Target, a MoaD/ThiS family protein from Nitrososphaerota (possibly one domain of it): MMAVHEDSMIKVSVDYVALIADLMSKHREIIELPRGSSVKDLINKLVARSNGLKDILQEIGVIVIVNGLSSKSNKVLNDGDKVVLLPPASGG
Starting binder, an antibody Fv with heavy-chain and light-chain variable domains: VH: EVQLVESGGGLVQPGGSLRLSCAASGYDIDDNKMHWVRQAPGKGLEWVGMIFLFNGDIRFNPNFKDRFTISADTSKNTAYLQMNSLRAEDTAVYYCATPGYPPPGFHYWGQGTLVTVSS VL: DIQMTQSPSSLSASVGDRVTITCKSSQSLLFSYIGKDRLAWYQQKPGKAPKLLIYWATSLASGVPSRFSGSGSGTDFTLTISSLQPEDFATYYCQQLRNGVATFGQGTKVEIK

Modelled complex:
């Protein structure tokens, strides 16, 4: 917000919903990424830290919402973006 | 809606090569897995392999991994099955299929493309 | 490697019959994160692509008649057709979907008696 960032890095807030929050053992965190990073880059960083999230991504996928809008894996993230991760509906 | 269309099948001699295409519409192949399944005449379904473009994961039935490769072109929303060193027993209808939503079952299938390997 | 054993390989039945097909996996298909089994059932008619009937072992796919049901868990699974209709004469396959790979059962052909 009022913090000075290095030109090479951005910070995004990530909210974890439902099963994803259980897997990550938290509801929210701030993730630092290189400038120009995409949703794909963020998810790959997070799955490297959580086998549960890796398994969910592999088996059923993860829904990503950026600033209130559903997003594709190639969407470029900006400093201060608000990201929400949730599981897809599993049968209903 | 979601549609998958295979193409590239045909007659080929043993030892030959063929590339099959699976064009997707109504769905982005970068966001889900794409599977290849084959069925020899009068036989059951046999899984060939899959690609998950999101993380670059590619997996094969061990019987095929040395002769077949799977790739995709996101700009064309198309997956490919490259088949090399073809044998008579590779004669089959080849389907592409995707879990779509909700997983895990294959909710969408193409109509299949016939590959005939004979001398 | 997960082996899928489907039985019977074929059966003959009349319209109105209750039909039961079983599928057994060599390993548990339970996806512990959500408590559901990674098993699907398909119907296939000659010259056509397979059609998904059941996913997560018990969930009915969209547009599938309610006479179809799936049951079982872990390693033992059952597809039931409560009252067989003329359009149900087809071949049925179970499929495991554990760890990004798939294995089909060998199929059960349901024929008119």
């Amino acid at each position: 917000m009022m913090a000075v960032h290095e030109d090479s890095m951005i910070k995004v807030s990530v909210d974890y919903v439902a099963l994803i929050a259980d897997l990550m053992s938290k509801h929210r965190e701030i993730i630092e990424l290189p400038r120009g990073s995409s949703v794909k880059d963020l998810i790959n960083k997070l799955v490297a830290r959580s086998n549960g999230l890796k398994d969910i991504l592999q088996e059923i996928g993860v829904i990503v919402i950026v600033n209130g809008l559903s997003s594709k894996s190639n969407k470029v993230l900006n400093d201060g973006d608000k990201v929400v991760l949730l599981p897809p509906a599993s049968g209903g | 809606e979601v549609q998958l269309v295979e193409s590239g099948g045909g007659l080929v001699q043993p030892g030959g090569s063929l590339r099959l295409s699976c064009a997707a519409s109504g769905y982005d192949i970068d966001d889900n897995k794409m599977h290849w399944v084959r069925q020899a005449p009068g036989k059951g379904l046999e899984w060939v392999g899959m690609i998950f473009l999101f993380n670059g994961d590619i997996r094969f039935n061990p019987n095929f991994k040395d002769r077949f490769t799977i790739s995709a072109d996101t700009s064309k929303n198309t997956a490919y099955l490259q088949m090399n060193s073809l044998r008579a027993e590779d004669t089959a209808v080849y389907y592409c299929a995707t879990p779509g939503y909700p997983p895990p079952g294959f909710h969408y299938w193409g109509q299949g493309t016939l590959v005939t390997v004979s001398s | 490697d997960i082996q899928m054993t489907q039985s019977p390989s074929s059966l003959s039945a009349s319209v109105g019959d209750r039909v039961t097909i079983t599928c057994k996996s060599s390993q548990s298909l339970l996806f512990s994160y959500i408590g559901k089994d990674r098993l699907a059932w398909y119907q296939q008619k000659p010259g056509k692509a397979p059609k998904l009937l059941i996913y997560w072992a018990t969930s009915l796919a969209s547009g599938v008649p309610s006479r179809f049901s799936g049951s079982g868990s872990g390693t033992d699974f059952t597809l039931t057709i409560s009252s067989l209709q003329p359009e149900d004469f087809a071949t049925y396959y179970c499929q495991q979907l554990r760890n990004g790979v798939a294995t089909f059962g060998q199929g059960t052909k349901v024929e008119i008696k």

Numbering runs straight along each chain as shown, so don't read these as Kabat positions. The structures and the changes in binding alike came from computational models of the predicted interface; nothing here was measured.

In the starting model, the antibody sat on the target's helical stretch around G52 to I60, with I43 and K40 on a neighboring helix and the loops around K72–S73 and P88–A89 at the edges. Heavy-chain F52 and F54 lay against L57, heavy-chain D28 paired with K72, and heavy-chain Y101 covered P88. From the light chain, F31 and Y33 covered I56, and R38 formed a salt bridge with E59. Each round below started from the current lead, meaning the best design up to that point.

Round 1 made one mutation, heavy-chain G56N in CDR-H2. The glycine had no steady contact with the target. Variant G56N, scored against the target: no real change in predicted affinity, so the start stayed the current lead. The asparagine found no steady partner either, which probably explains the flat result.

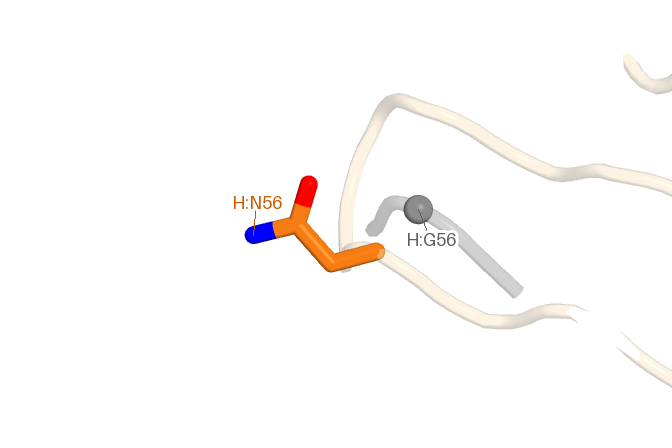
Close-up of heavy-chain G56N, old side chain in gray and new one in orange; no target residue (these would be blue) is close enough to be drawn. Each close-up shows one of several predicted models, with close polar atoms joined by dashes; only those that persist from model to model count as bonds in the text.

Round 2 combined heavy-chain P103I in CDR-H3 with light-chain Y33V in CDR-L1. P103 rested on the target's I60. Y33 lay against L23, G52, D55 and I56, and hydrogen-bonded to D55. For binding to the target, the pair was predicted to be detrimental, and neither mutation was kept. I103 lost its steady contact. V33 still reached L19, L23 and I56 but gave up D55, as expected of a smaller side chain with no hydroxyl. Heavy-chain Y101 also came off P88, with P102 taking its place. The two mutations can't be separated here.

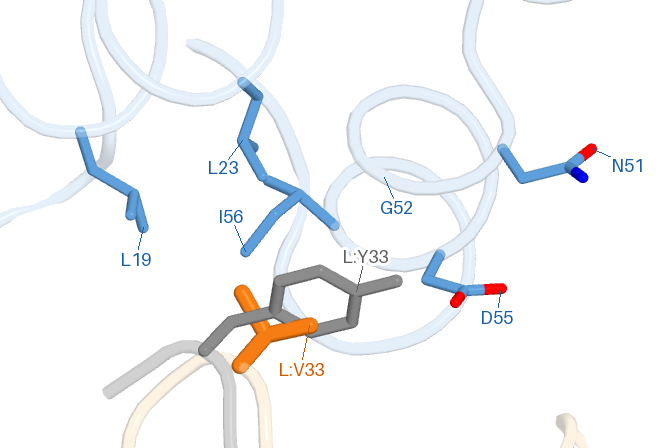
Close-up of light-chain Y33V with target residues L19, L23, N51, G52, D55 and I56.

Round 3 paired heavy-chain D30Y in CDR-H1 with light-chain F31I in CDR-L1. D30 hydrogen-bonded to the target's S73, and F31 covered I56 and E59. The pair was likely a severe setback by the model's estimate, and the lead didn't move. The model gave no trustworthy placement for this variant, so there are no new contacts to reason from. The round replaced a small charged residue and a flat aromatic one at once, and which of them hurt is unknown.

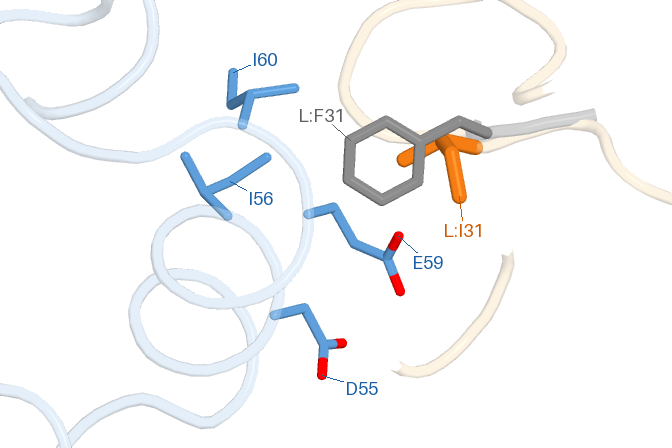
Close-up of light-chain F31I with target residues D55, I56, E59 and I60.

Round 4 made three mutations: heavy-chain F54L in CDR-H2, heavy-chain Y101F in CDR-H3 and light-chain N99G in CDR-L3. F54 touched I43, L57 and S73. Y101 covered P88 and hydrogen-bonded to the backbone of A89. N99 used its own backbone to hydrogen-bond with E59. The triple variant, scored against the target: a gain in predicted affinity, and all three became part of the current lead. L54 now sat on I43, V62 and V64, an all-hydrophobic set that should suit leucine. F101 kept P88 without the hydroxyl's hydrogen bond, and G99 kept its backbone bond to E59 and added one to Q58. The credit belongs to the trio, since none was tried alone.

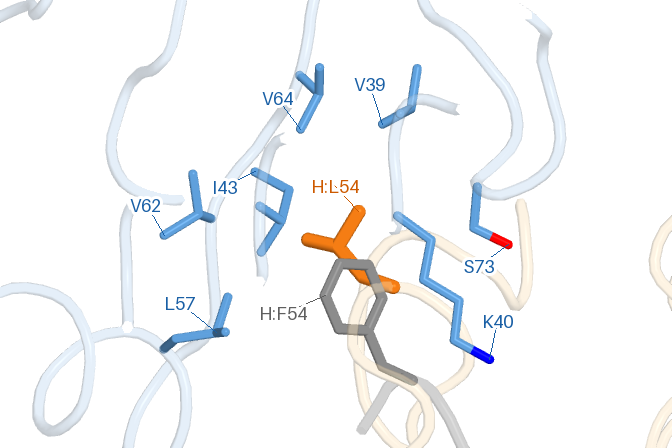
Close-up of heavy-chain F54L with target residues V39, K40, I43, L57, V62, V64 and S73.

Round 5 tested heavy-chain N55L, next door in CDR-H2. N55 already leaned on the target's L57. For binding to the target, N55L was predicted to be beneficial, and it was carried forward. L55 held the same L57 contact, and a greasy side chain is probably a better match for that leucine than a polar amide. At the K72–S73 loop, heavy-chain D31 took over from D30, touching K72 and hydrogen-bonding to S73.

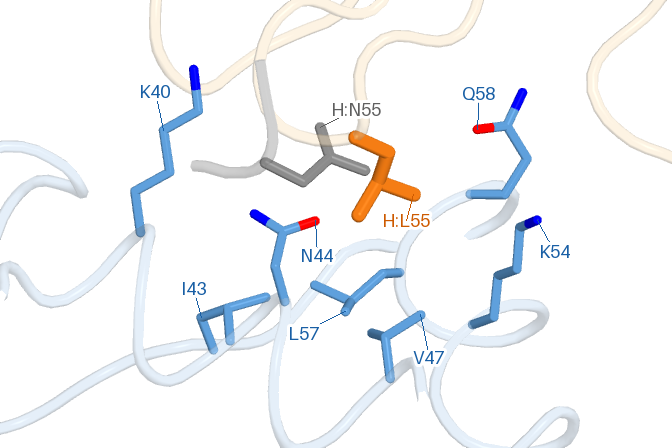
Close-up of heavy-chain N55L with target residues K40, I43, N44, V47, K54, L57 and Q58.

Round 6 tried heavy-chain D57E, also in CDR-H2. D57 hydrogen-bonded to Q58. D57E was likely a wash in the model's view, so the current lead kept its aspartate. The longer E57 held on to Q58 and also formed a salt bridge with K54. That looks like an improvement on paper, but the contacts don't explain why it brought no predicted benefit.

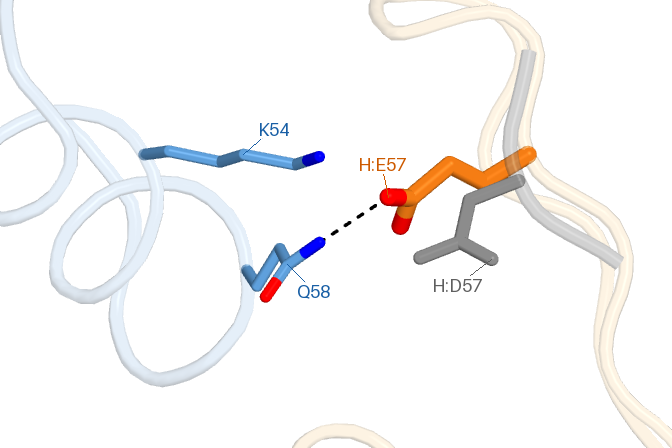
Close-up of heavy-chain D57E with target residues K54 and Q58.

Round 7 put heavy-chain G56N and D57E together on the current lead. G56 still had no steady contact, and D57 still hydrogen-bonded to Q58. The double variant, scored against the target: a gain in predicted affinity, and both mutations joined the lead. N56 now hydrogen-bonded to K40, while E57 kept Q58. A polar side chain able to reach K40 may be part of the reason. Each mutation had been flat alone, though G56N was tested on the older starting design, so the benefit is best assigned to the pair in this context.

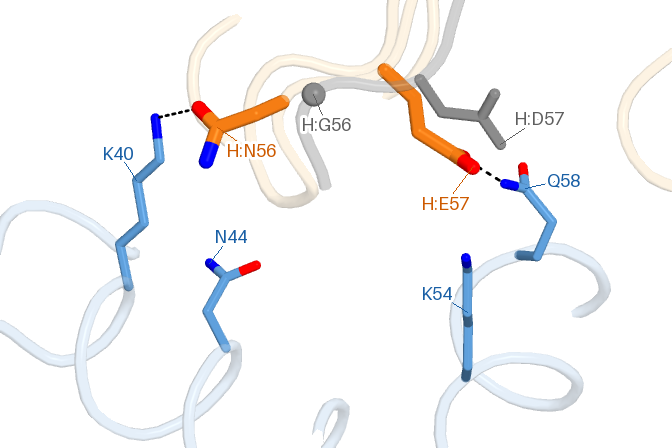
Close-up of heavy-chain D57E and G56N with target residues K40, N44, K54 and Q58.

Round 8 changed two CDR-H2 positions, heavy-chain F52V and N56W. F52 lay across L57 and Q58, and N56 held its hydrogen bond to K40. For binding to the target, the pair was predicted to be strongly detrimental, and the lead was unchanged. V52 only grazed L57 and Q58, and W56 had no steady contact. Less surface at 52 and the lost K40 bond probably both mattered, even though L55 picked up V47 and heavy-chain K33 bonded to the backbone of E59.

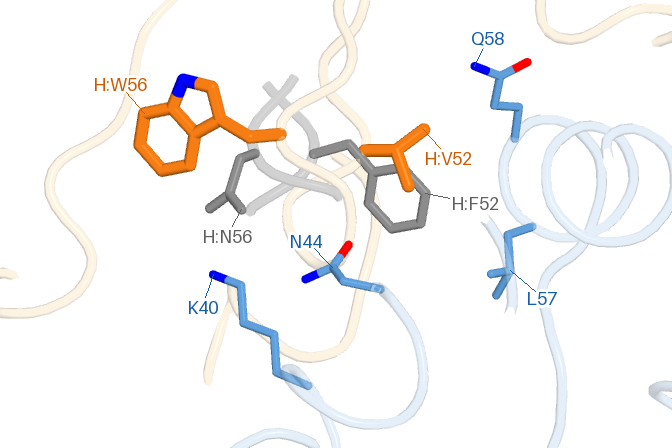
Close-up of heavy-chain F52V and N56W with target residues K40, N44, L57 and Q58.

Round 9 went back to position 52 alone, with heavy-chain F52N. The phenylalanine was still covering L57 and Q58. F52N was likely a setback, according to the model, and F52 stayed. N52 kept only marginal contact with the same two residues. A small polar side chain probably can't replace the aromatic surface there.

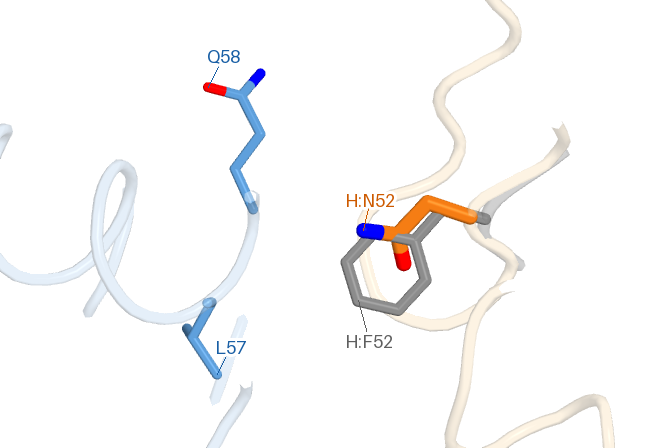
Close-up of heavy-chain F52N with target residues L57 and Q58.

Round 10 combined heavy-chain E57P in CDR-H2 with light-chain Y55D, a framework position. E57 hydrogen-bonded to Q58, while Y55 only brushed G91 and G92. The pair, scored against the target: a loss in predicted affinity, so neither was kept. P57 skimmed Q58, and D55 touched nothing steadily. Proline has no polar side chain to replace glutamate's hydrogen bond, which is a likely part of the cost. Contacts from heavy-chain F52 to L57, L54 to N44 and N56 to K40 went too, but the round doesn't separate its two mutations.

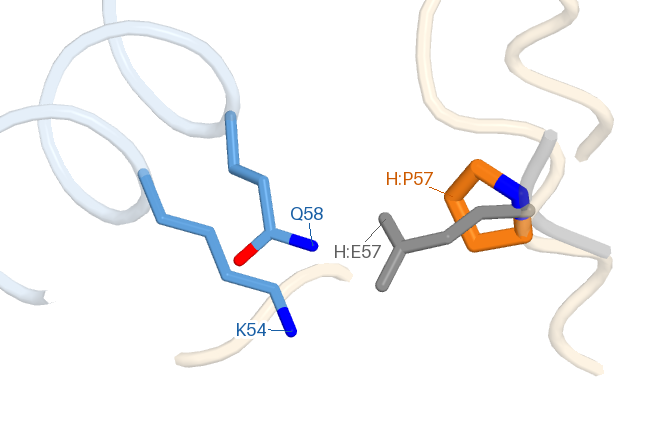
Close-up of heavy-chain E57P with target residues K54 and Q58.

Round 11 tested light-chain G100N in CDR-L3. G100 made only slight contact with Q58 and E59. For binding to the target, G100N was predicted to be neutral, and the glycine stayed. N100 settled on Q58, but heavy-chain F52 lost its own contact with that residue. One contact seems to have been traded for another.

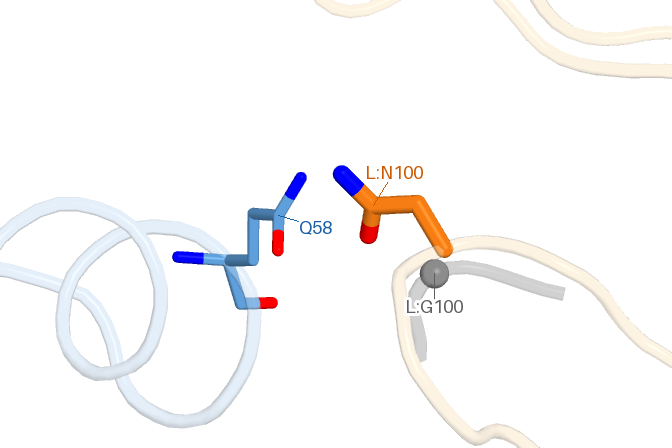
Close-up of light-chain G100N with target residue Q58.

Round 12 made three CDR-H1 and CDR-L1 mutations: heavy-chain D31P, light-chain F31M and light-chain Y33L. D31 touched K72 and hydrogen-bonded to S73, both side chain and backbone. F31 covered D55, I56 and E59. Y33 covered L23, G52, D55 and I56. The trio was likely a setback by prediction, and none was kept. P31 just skimmed S71 and S73, M31 shifted to I56 and I60, and L33 kept only I56. Losing aromatic surface on the light chain may well have contributed, but so may losing the aspartate. Heavy-chain D30 did pick up S73 again, without rescuing the variant.

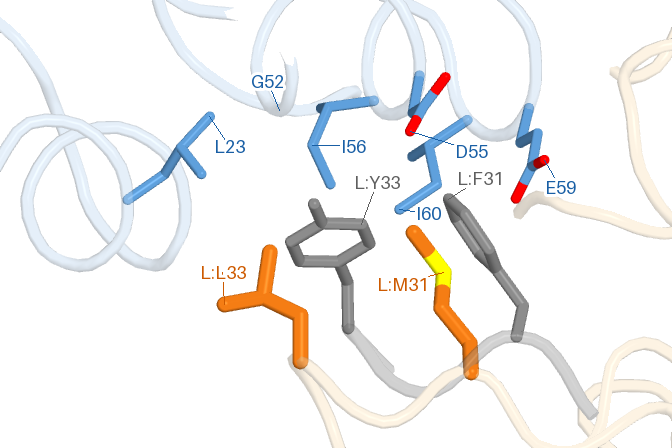
Close-up of light-chain Y33L and F31M with target residues L23, G52, D55, I56, E59 and I60.

Round 13 tried heavy-chain P104K in CDR-H3. P104 had only a glancing contact with E59. Variant P104K, scored against the target: a gain in predicted affinity, and the lysine entered the current lead. K104 itself made no steady contact. What changed was its neighbor: F101 now reached G61, V62 and I63, largely hydrophobic surface that suits a phenylalanine. That is the likeliest source of the gain, though the contacts don't show how the lysine brought it about.

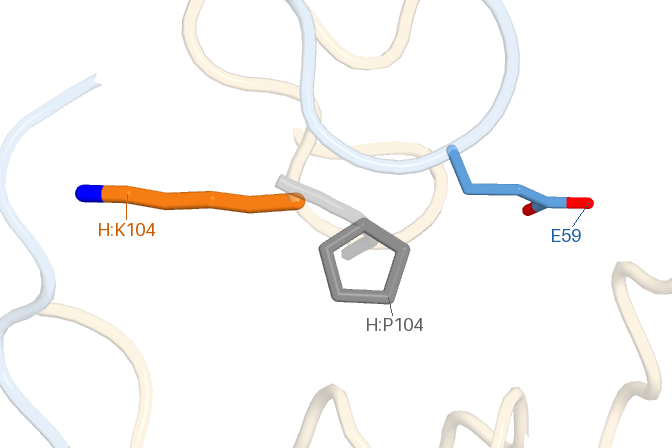
Close-up of heavy-chain P104K with target residue E59.

Round 14 combined heavy-chain L53M in CDR-H2 with heavy-chain P102R in CDR-H3. L53 made a backbone hydrogen bond to K40, and P102 rested on P88. For binding to the target, the pair was predicted to be detrimental, so both originals stayed. M53 kept the backbone bond. R102 moved to G92, and F101 lost G61, V62 and I63. K104 gained a salt bridge with E59, which evidently didn't make up for the rest. The F101 losses are the likely problem, with the two mutations still unseparated.

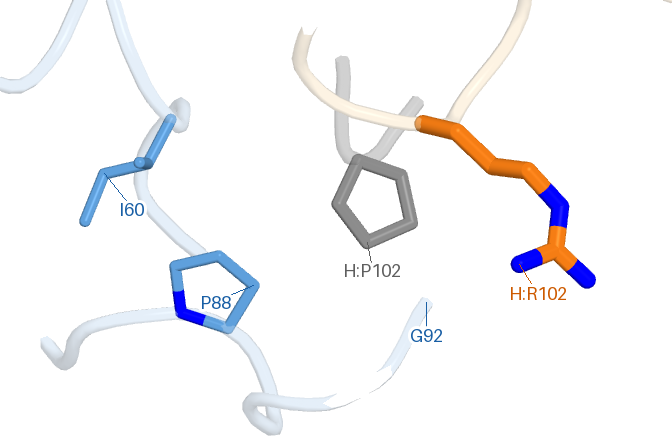
Close-up of heavy-chain P102R with target residues I60, P88 and G92.

Round 15 tested position 102 alone, with heavy-chain P102A. The proline was resting on P88. P102A was likely a setback in the model, and P102 stayed. A102 had no steady contact, and F101 again lost G61, V62 and I63. Alanine is probably too small to cover P88.

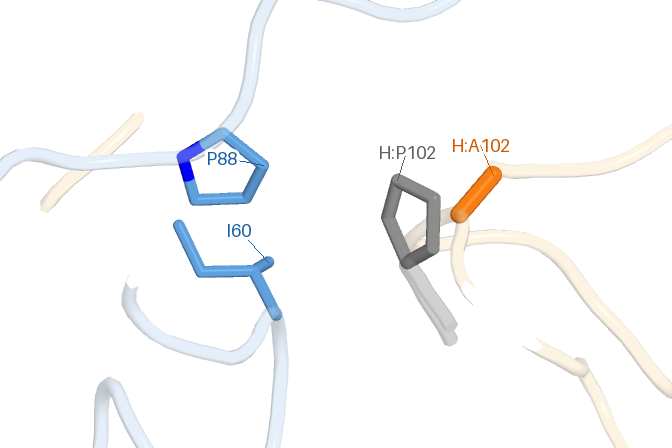
Close-up of heavy-chain P102A with target residues I60 and P88.

Round 16 stacked three heavy-chain mutations: D30N in CDR-H1, F52D in CDR-H2 and P102G in CDR-H3. D30 only brushed S73 and N74, F52 lay on Q58, and P102 covered P88. The triple variant, scored against the target: a large loss in predicted affinity, and the lead held. N30 gained hydrogen bonds to S73, but D52 had no steady contact and G102 barely met I60. F101 also gave up G61 and V62. Swapping aromatic surface for a small charged group at 52 probably hurt, though the round can't apportion the damage.

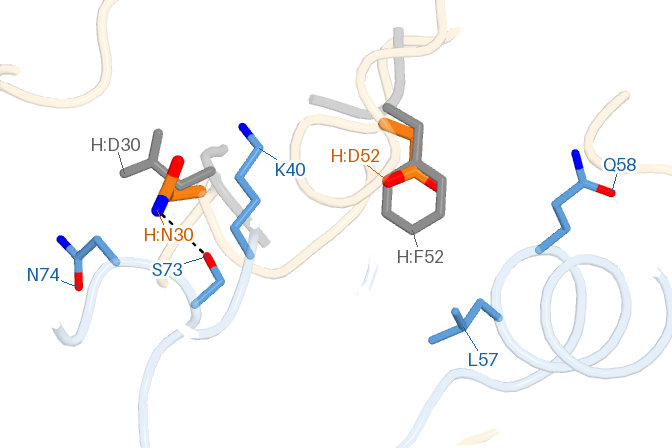
Close-up of heavy-chain D30N and F52D with target residues K40, L57, Q58, S73 and N74.

Round 17 tried heavy-chain D28N in CDR-H1. D28 sat on K72 and formed a salt bridge with it. For binding to the target, D28N was predicted to be neutral, so the aspartate stayed. N28 made only light contact with K72, as expected once the negative charge was gone. That salt bridge apparently contributed little on its own.

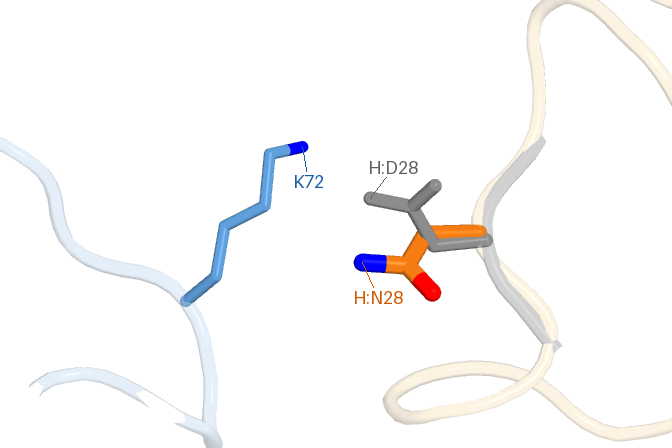
Close-up of heavy-chain D28N with target residue K72.

That was the last round, so the lead from round 13 finished as the best design, predicted to bind far better than the start. It carries heavy-chain F54L, N55L, G56N, D57E, Y101F and P104K, plus light-chain N99G: VH: EVQLVESGGGLVQPGGSLRLSCAASGYDIDDNKMHWVRQAPGKGLEWVGMIFLLLNEIRFNPNFKDRFTISADTSKNTAYLQMNSLRAEDTAVYYCATPGFPPKGFHYWGQGTLVTVSS VL: DIQMTQSPSSLSASVGDRVTITCKSSQSLLFSYIGKDRLAWYQQKPGKAPKLLIYWATSLASGVPSRFSGSGSGTDFTLTISSLQPEDFATYYCQQLRGGVATFGQGTKVEIK

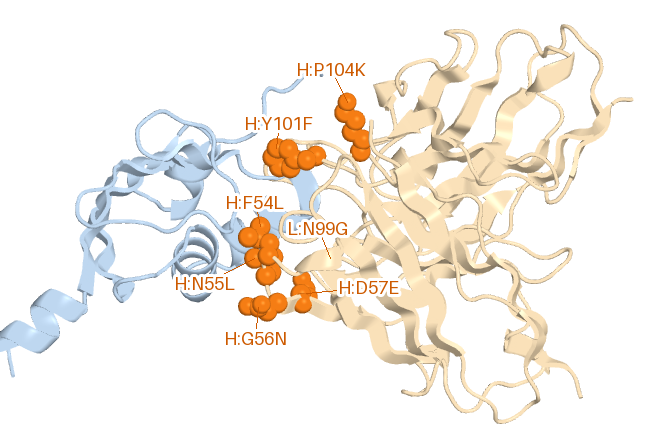
The whole final complex, target in pale blue and binder in pale orange, with side chains that differ from the start shown as orange spheres.

So what does this target want from a binder? The predictions favor a hydrophobic center with polar contacts around it. In CDR-H2, keep an aromatic at heavy-chain 52 for L57 and Q58: asparagine alone was worse, and valine and aspartate both appeared in much worse combinations. Leucine at 55 is well supported, having been tested alone. Leucine at 54 suits the I43 area, but its evidence comes from a trio. Next to them, N56 and E57 work as a pair, reaching K40 and Q58; avoid tryptophan at 56 and proline at 57, with the caution that each was tested alongside another change.

In CDR-H3, keep P102 on P88. Alanine alone was worse, and arginine and glycine both failed in combinations. All three cost F101 contacts around G61 and V62, so treat 101 and 102 as a unit. K104 is favored on a solo test, even though its role isn't clear from its contacts.

On the light chain, keep large aromatics at 31 and 33 for the D55–I56 surface. Every smaller or non-aromatic replacement sat in a losing variant, though never alone. Glycine at 99 is compatible with the backbone bond to E59, and position 100 looks tolerant.

Near K72 and S73, an acidic or polar CDR-H1 makes sense, and D31 is worth keeping, but don't count on any single charge: D28 could become asparagine at no predicted cost. More generally, an added salt bridge was no guarantee of a better prediction here, while losing hydrophobic cover usually went with a worse one.